Researcher: A phenylalanine on a target helix, close to an isoleucine and an aspartate, marks this site on a single-stranded DNA endonuclease from Sphingomonadales.

The target sequence is: MILLEPQHKEALRANSLARRSAQEEGRREPDCVPVVKFFNPVGAATWLATELDDDGDTLFGLADLGFGCPELGSFSLMEIESVRLPYGLRIERDIGFEGLFPLSAWANAARIAGSIIDAQFVIADIVRSTSPTPSEAPASDENPPETNDNSDG

The starting minibinder, 66 residues long, is: VRSRRRRREEARRAFYNAQRRFRRRMNAIFRGVRRSGRPPSPEDREKMREIIEDTLEAYLAYKAAQ

Backbone model:
Amino acid sequence: MILLEPQHKEALRANSLARRSAQEEGRREPDCVPVVKFFNPVGAATWLATELDDDGDTLFGLADLGFGCPELGSFSLMEIESVRLPYGLRIERDIGFEGLFPLSAWANAARIAGSIIDAQFVIADIVRSTSPTPSEAPASDENPPETNDNSDG
Amino acid sequence: VRSRRRRREEARRAFYNAQRRFRRRMNAIFRGVRRSGRPPSPEDREKMREIIEDTLEAYLAYKAAQ
């Protein structure tokens, strides 16, 4: 599969330019929502990307190679594309991925939960908790306490 | 929610859970390897293969539901 389509490159580049513009104008840098997620189909390695540099290869975001060390930083698109996996598999883009929250929220959730994969469950629970329950009207604006519970077996 | 969308969401969540299991099971093996100071045993390598195959099964089910 193609990891970055034109619309992804456009969004990632726009975020990179917005950050540069804010720096040049002395404004607070934007905390961008992840545009794309890459994953190992037969592993736990996961990447969230928000920016793409002028070289068309250097991405910025949150990376977790699957061993419980999620880190903000830069990573190479070409290196991810070069990965060879069992059964002839490759690193894939999650077509159904929705960024939902700024990268800083993802990084914090991943640090607390110990992985990007576990952070996805934390984020999903937060989203569910902001929806009205069937027995409540008008809709609740509060996050239930269980949405902040990162304890699981 | 439409049945097809719900099935896609369920398959995605199931695949994410398979990746969580992969991480936990594989890390447990690597912690044991680090403590012993020896390469993975034949038994460890067989478990690693099983973990990869379980994840592959969940991935294929996820792809089929998309």

Modeller: That phenylalanine is the target's F121, and the binder's first helix lies against it. The second helix meets target loops around V42, Y87 and E92. All structures and binding changes here are computed predictions, not experimental observations.

Researcher: Does R to S at binder position 20 compromise recognition of the target?

Modeller: Yes, predicted recognition is badly compromised. This first-helix arginine rests on the target's I117 and F121 and forms a salt bridge with D118. Serine has neither its reach nor its charge, and no reliable pose emerges.

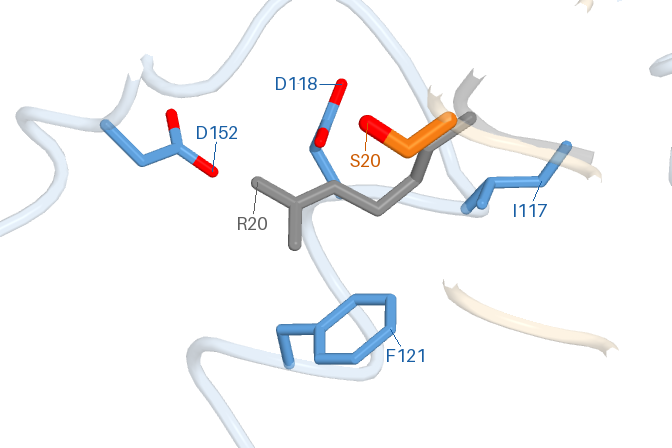
R to S at position 20, overlaid on the earlier pose near target I117, D118 and F121, with the old side chain gray, the new orange and target residues blue. Throughout, dashed lines are the polar contacts of just the one model drawn; the description keeps to bonds found in a majority of the models.

Researcher: Is F to I at position 22 predicted to give the better binder?

Modeller: No, predicted far worse. The first-helix ring lies on the target's V42 and G43. Branched isoleucine may fit that backbone poorly, but the variant's placement is too uncertain to tell.

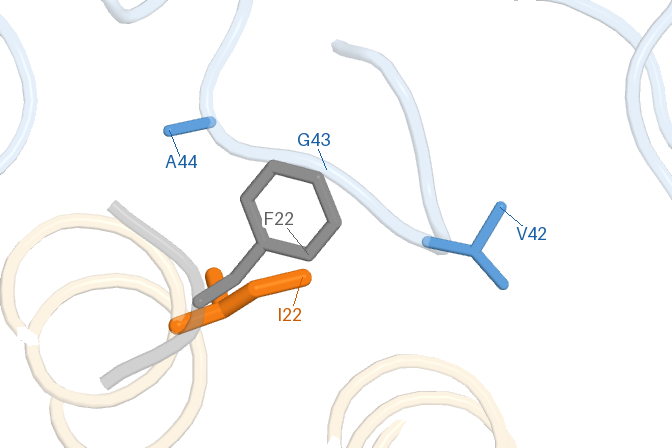
F to I at position 22, beside target V42, G43 and A44.

Researcher: How does E to I at position 53 compare with the starting design?

Modeller: It probably underperforms by a wide margin, with no dependable pose. This second-helix glutamate only grazes the target's Y87, so its contacts do not explain the loss.

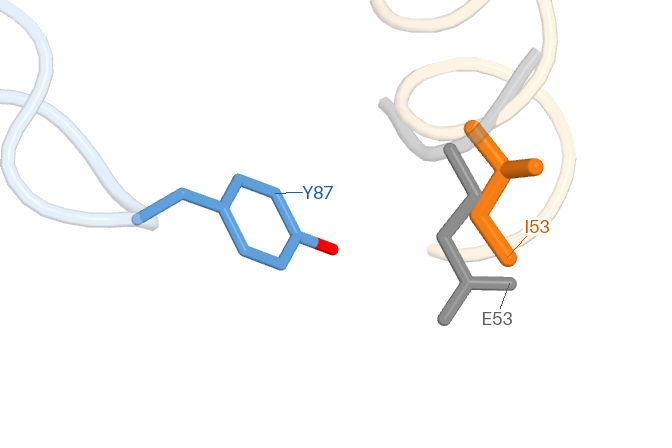
E to I at position 53, overlaid on the earlier pose near target Y87.

Researcher: Up, down or flat for R to E at position 12, F to A at 30 and Y to F at 59?

Modeller: Sharply down in the prediction, leaving the pose uncertain. The substitutions reverse the charge facing the target's D94, remove a ring from its F67 and delete the hydroxyl bonded to its E92. Any of them could contribute.

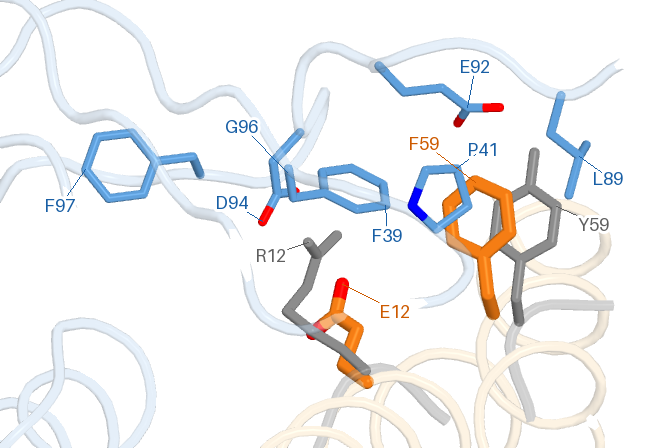
R to E at position 12 and Y to F at 59, overlaid on the earlier pose near target F39, E92 and D94.

Researcher: Does F to H at position 22 compromise recognition?

Modeller: No, predicted recognition improves greatly, and this becomes the best design so far. Histidine stays against the target's G43 but leaves V42. Binder R12 gains a hydrogen bond to the target's G96 backbone, while binder Q19 loses its backbone bonds. A smaller, polar ring may suit this spot, though the contacts hardly explain so large a gain.

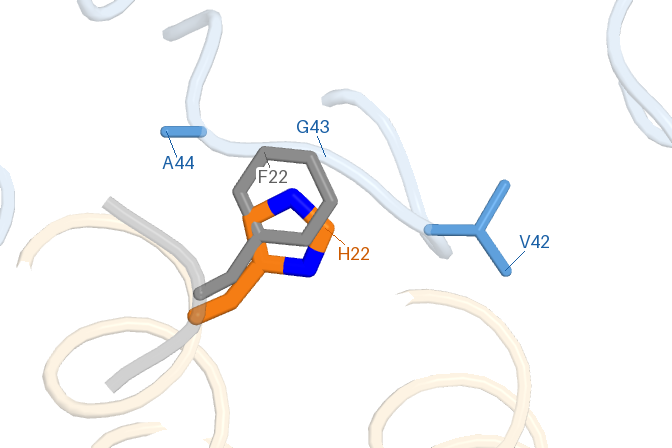
F to H at position 22, beside target V42, G43 and A44.

Researcher: Is the variant with R to Y at position 12, Y to L at 16 and H to N at 22 predicted to be better?

Modeller: No, predicted far worse. Binder Y12 replaces a salt bridge with hydrogen bonds to the target's D94 and Q120. Binder L16 gives up a bond to D94 but touches Q120 and F121, and N22 holds no lasting contact. The pose moves and binder R20 loses its salt bridge, so blame cannot be assigned to one substitution.

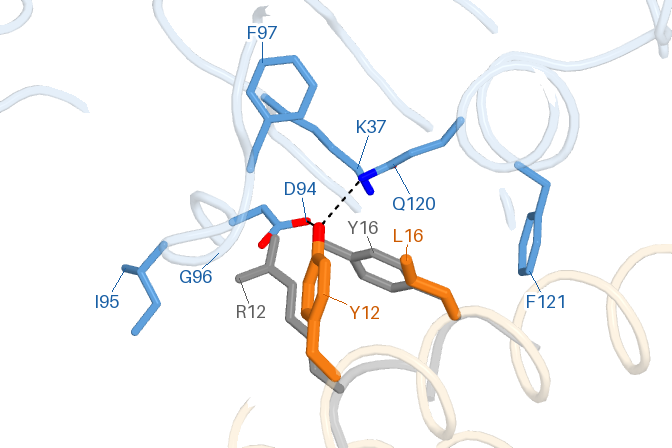
R to Y at position 12 and Y to L at 16, near target D94, Q120 and F121.

Researcher: Evaluate F to S at position 15, N to A at 17 and L to I at 56.

Modeller: The variant probably falls far below the best design so far and has no trustworthy pose. These positions cover the target's F39 and P41, its F121, and its V42 and Y87, respectively. Losing the ring at 15 plausibly hurts, but that effect is not isolated.

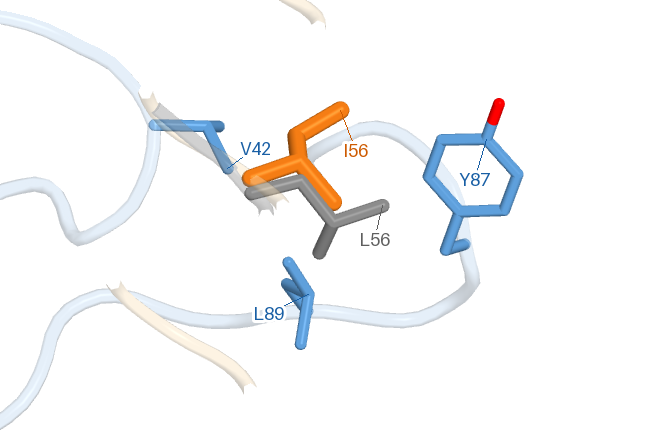
L to I at position 56, near target V42, Y87 and L89.

Researcher: Up, down or flat for R to Y at position 12 alone?

Modeller: Down, as modelled. Tyrosine bonds to the target's Q120 and touches F121, but arginine's links to D94 and G96 disappear. The binder shifts, and its Y16 also releases D94. Leaving that aspartate without these partners may be the cost.

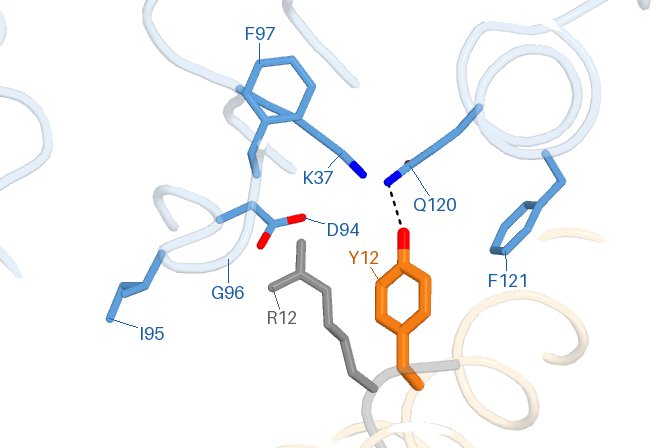
R to Y at position 12, near target D94, G96, Q120 and F121.

Researcher: Do R to S at position 20, I to V at 52 and E to G at 53 compromise recognition?

Modeller: No, predicted recognition is about the same, and the substitutions are not kept. Binder S20 hydrogen-bonds to the target's D118 in place of the salt bridge, V52 settles against the target's V42, and G53 only brushes its Y87. The cost of serine at 20 apparently depends on the surrounding design.

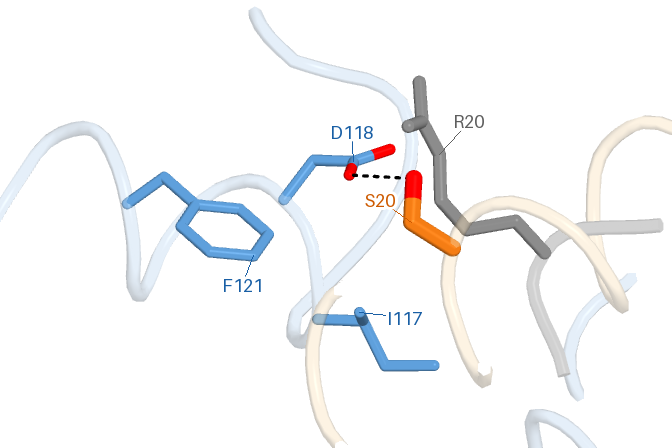
R to S at position 20, near target I117, D118 and F121.

Researcher: Are F to L at position 15, Q to E at 19 and I to T at 52 predicted to make a better binder?

Modeller: No, predicted far worse, without a credible pose. The ring on the target's F39 and P41 goes, a charge replaces the amide beside its hydrophobic I117, and a marginal contact at 52 turns polar. Their effects cannot be separated.

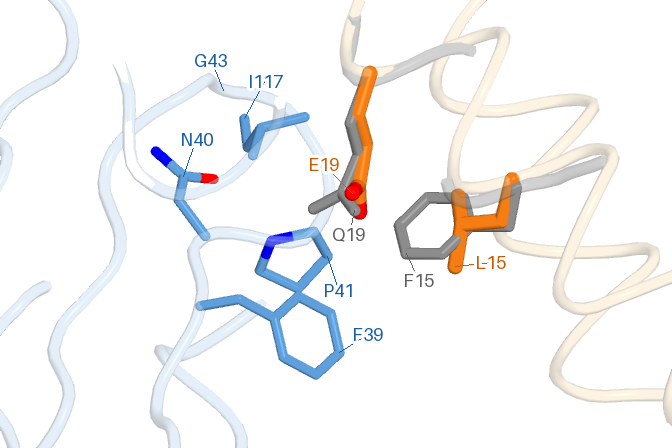
F to L at position 15 and Q to E at 19, overlaid on the earlier pose near target F39, P41 and I117.

Researcher: Evaluate F to L at position 30, L to E at 56 and Y to F at 59.

Modeller: This probably underperforms severely, and its placement is unresolved. Position 30 loses its ring against the target's F67, 56 brings charge to its V42 and Y87, and 59 cannot hydrogen-bond to its E92. Each is a plausible liability.

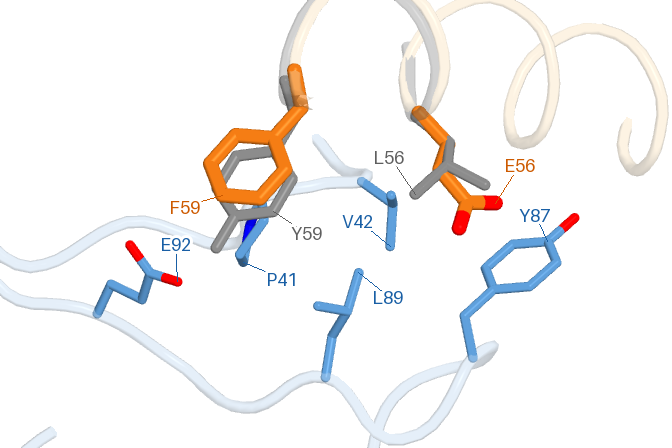
L to E at position 56 and Y to F at 59, overlaid on the earlier pose near target V42, Y87 and E92.

Researcher: Up, down or flat for R to E at position 20, Y to N at 62 and K to N at 63?

Modeller: Far down by prediction, with no firm pose. Salt bridges to the target's D118 and E92 lose their positive partners, and binder E20 may repel D118. The tyrosine at 62 had only skimmed the target's D94.

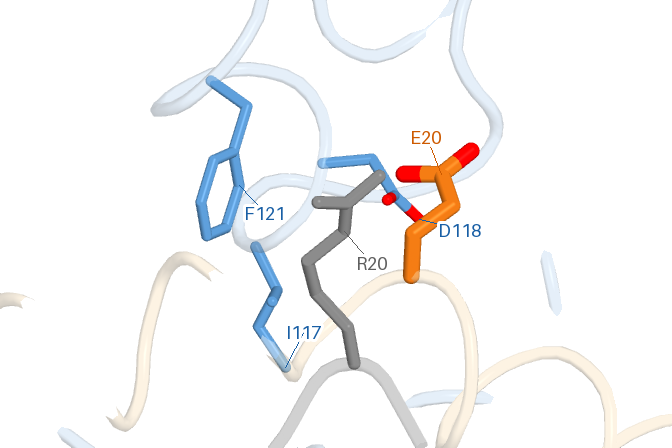
R to E at position 20, overlaid on the earlier pose near target I117, D118 and F121.

Researcher: Do R to I at position 20, T to W at 55 and K to Y at 63 compromise recognition?

Modeller: Yes, predicted recognition suffers heavily and the pose is unreliable. The same two salt bridges are removed, and isoleucine offers the target's D118 no polar partner. Tryptophan may also crowd the target's V42, where the small threonine fits.

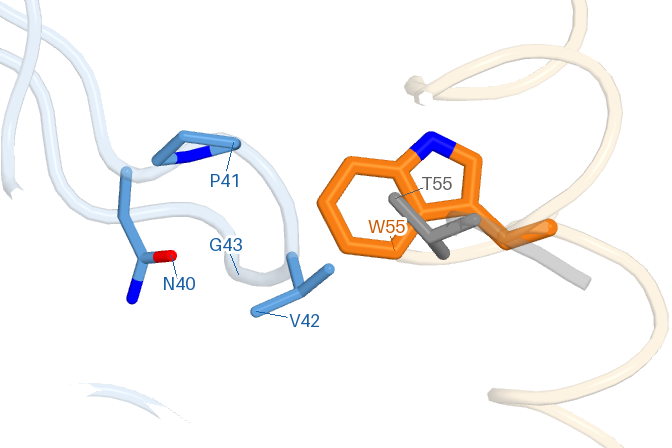
T to W at position 55, overlaid on the earlier pose near target P41, V42 and G43.

Researcher: Is the variant with Y to L at position 16, L to Y at 56 and Y to W at 62 predicted to be better?

Modeller: Yes, predicted better, and all three carry forward. Binder L16 gives up the bond to the target's D94 and sits on Q120 and F121. Binder Y56 adds the target's L89 to the V42 and Y87 contacts, while W62 reaches its F39 and D94. Binder Q19 regains its backbone bonds. Fuller coverage of hydrophobic surface may explain the joint gain.

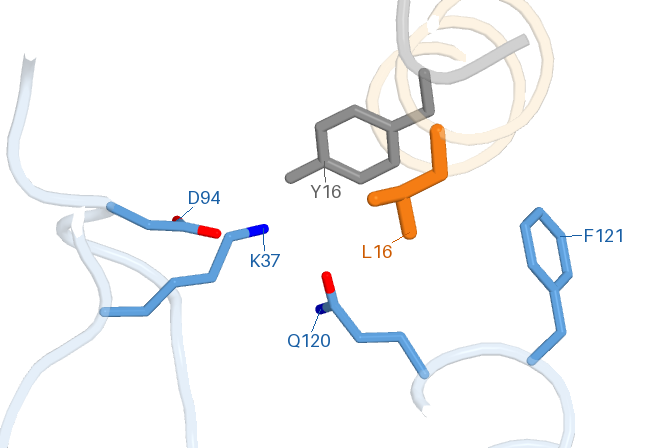
Y to L at position 16, near target D94, Q120 and F121.

Researcher: Evaluate R to E at position 6, N to Q at 17 and S to D at 41.

Modeller: It probably matches the best design so far, which stays. The pose shifts, but binder Q17 touches the target's F121 just as asparagine does. Binder positions 6 and 41 make no persistent target contact before or after.

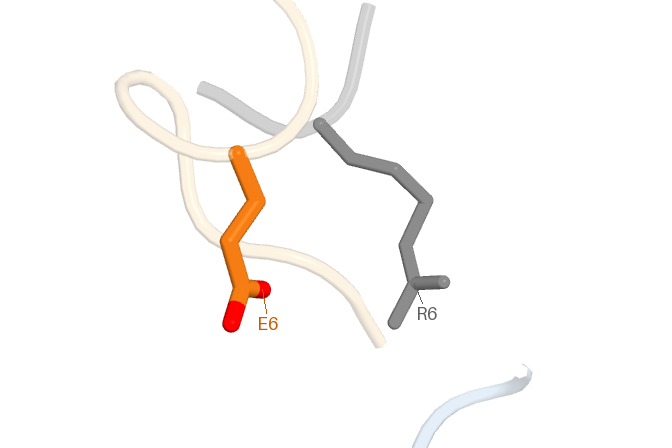
R to E at position 6, with the old binder overlaid on the new pose and no target residue close enough to draw.

Researcher: Up, down or flat for R to Y at position 12, R to S at 20 and A to R at 61?

Modeller: Up in the prediction, and all three are kept. Arginine at 12 pairs with the target's D94 but lies near its positive K37, whereas tyrosine hydrogen-bonds to both and to Q120. Binder S20 trades a salt bridge for a hydrogen bond to the target's D118, binder L16 gains the target's I117, and R61 stays clear of the interface. The first two substitutions each hurt alone in earlier designs, so context seems to matter.

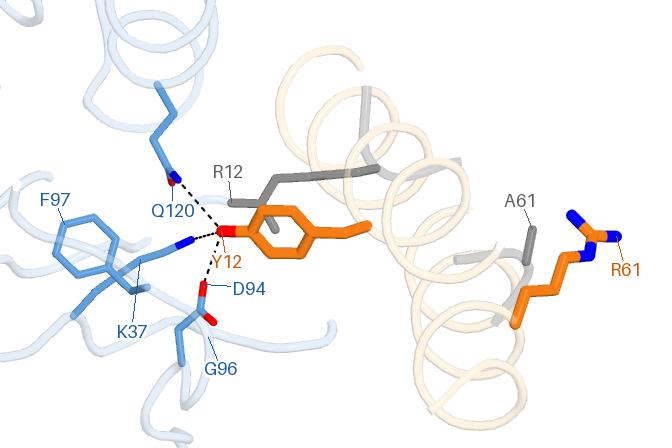
R to Y at position 12 and A to R at 61, with target K37, D94 and Q120.

Researcher: Does Q to Y at position 19 compromise recognition?

Modeller: Yes, predicted recognition is compromised. Glutamine bonds to the target's N40 and G43 backbone. Tyrosine bonds to the P41 backbone instead and adds contact with F39 and P41, but binder Y12, F15 and L16 each lose a contact. The ring may crowd its neighbours.

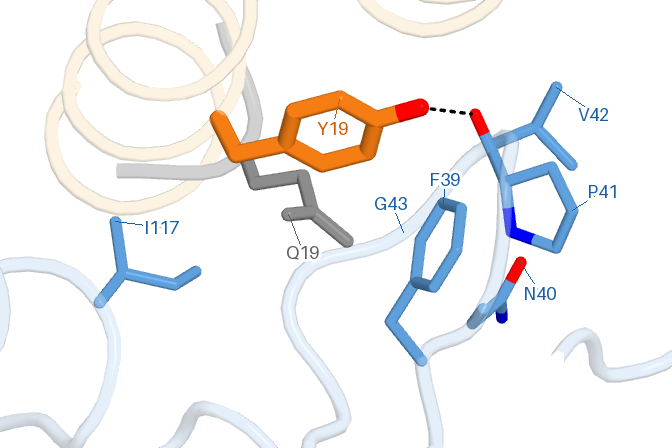
Q to Y at position 19, near target F39, N40, P41 and G43.

Researcher: Which design is best overall?

Modeller: The one carrying Y12, L16, S20, H22, Y56, R61 and W62. It is predicted to bind far better than the start, with a confidently modelled interface.

Its sequence is: VRSRRRRREEAYRAFLNAQSRHRRRMNAIFRGVRRSGRPPSPEDREKMREIIEDTYEAYLRWKAAQ

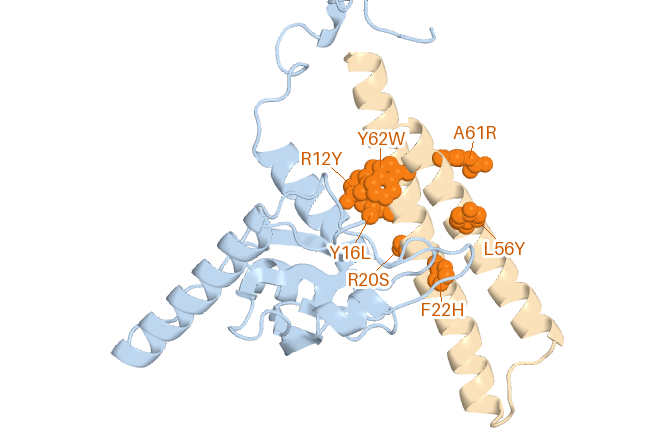
The final complex, with the target pale blue, the binder pale orange and side chains that differ from the start as orange spheres.

Researcher: What does this target want from a binder?

Modeller: The predictions favor hydrophobic cover from binder F15, L16, Y56, Y59 and W62 over the target's F39, P41, V42, Y87, L89, I117 and F121, with binder F30 against the target's F67. Histidine at 22, beside the target's G43, is the clearest single gain, and glutamine at 19 suits the neighbouring backbone.

They also favor partners for the target's acids: binder Y12 for D94, S20 and R23 for D118, and Y59 and K63 for E92. Y12 and S20 help only as part of a combination. The predictions argue against isoleucine at 22 or 53 and tyrosine at 19. Less certainly, since these come in groups, they argue against glutamate at 12, 19, 20 or 56, bulk at 55, and losing the ring at 15 or 30.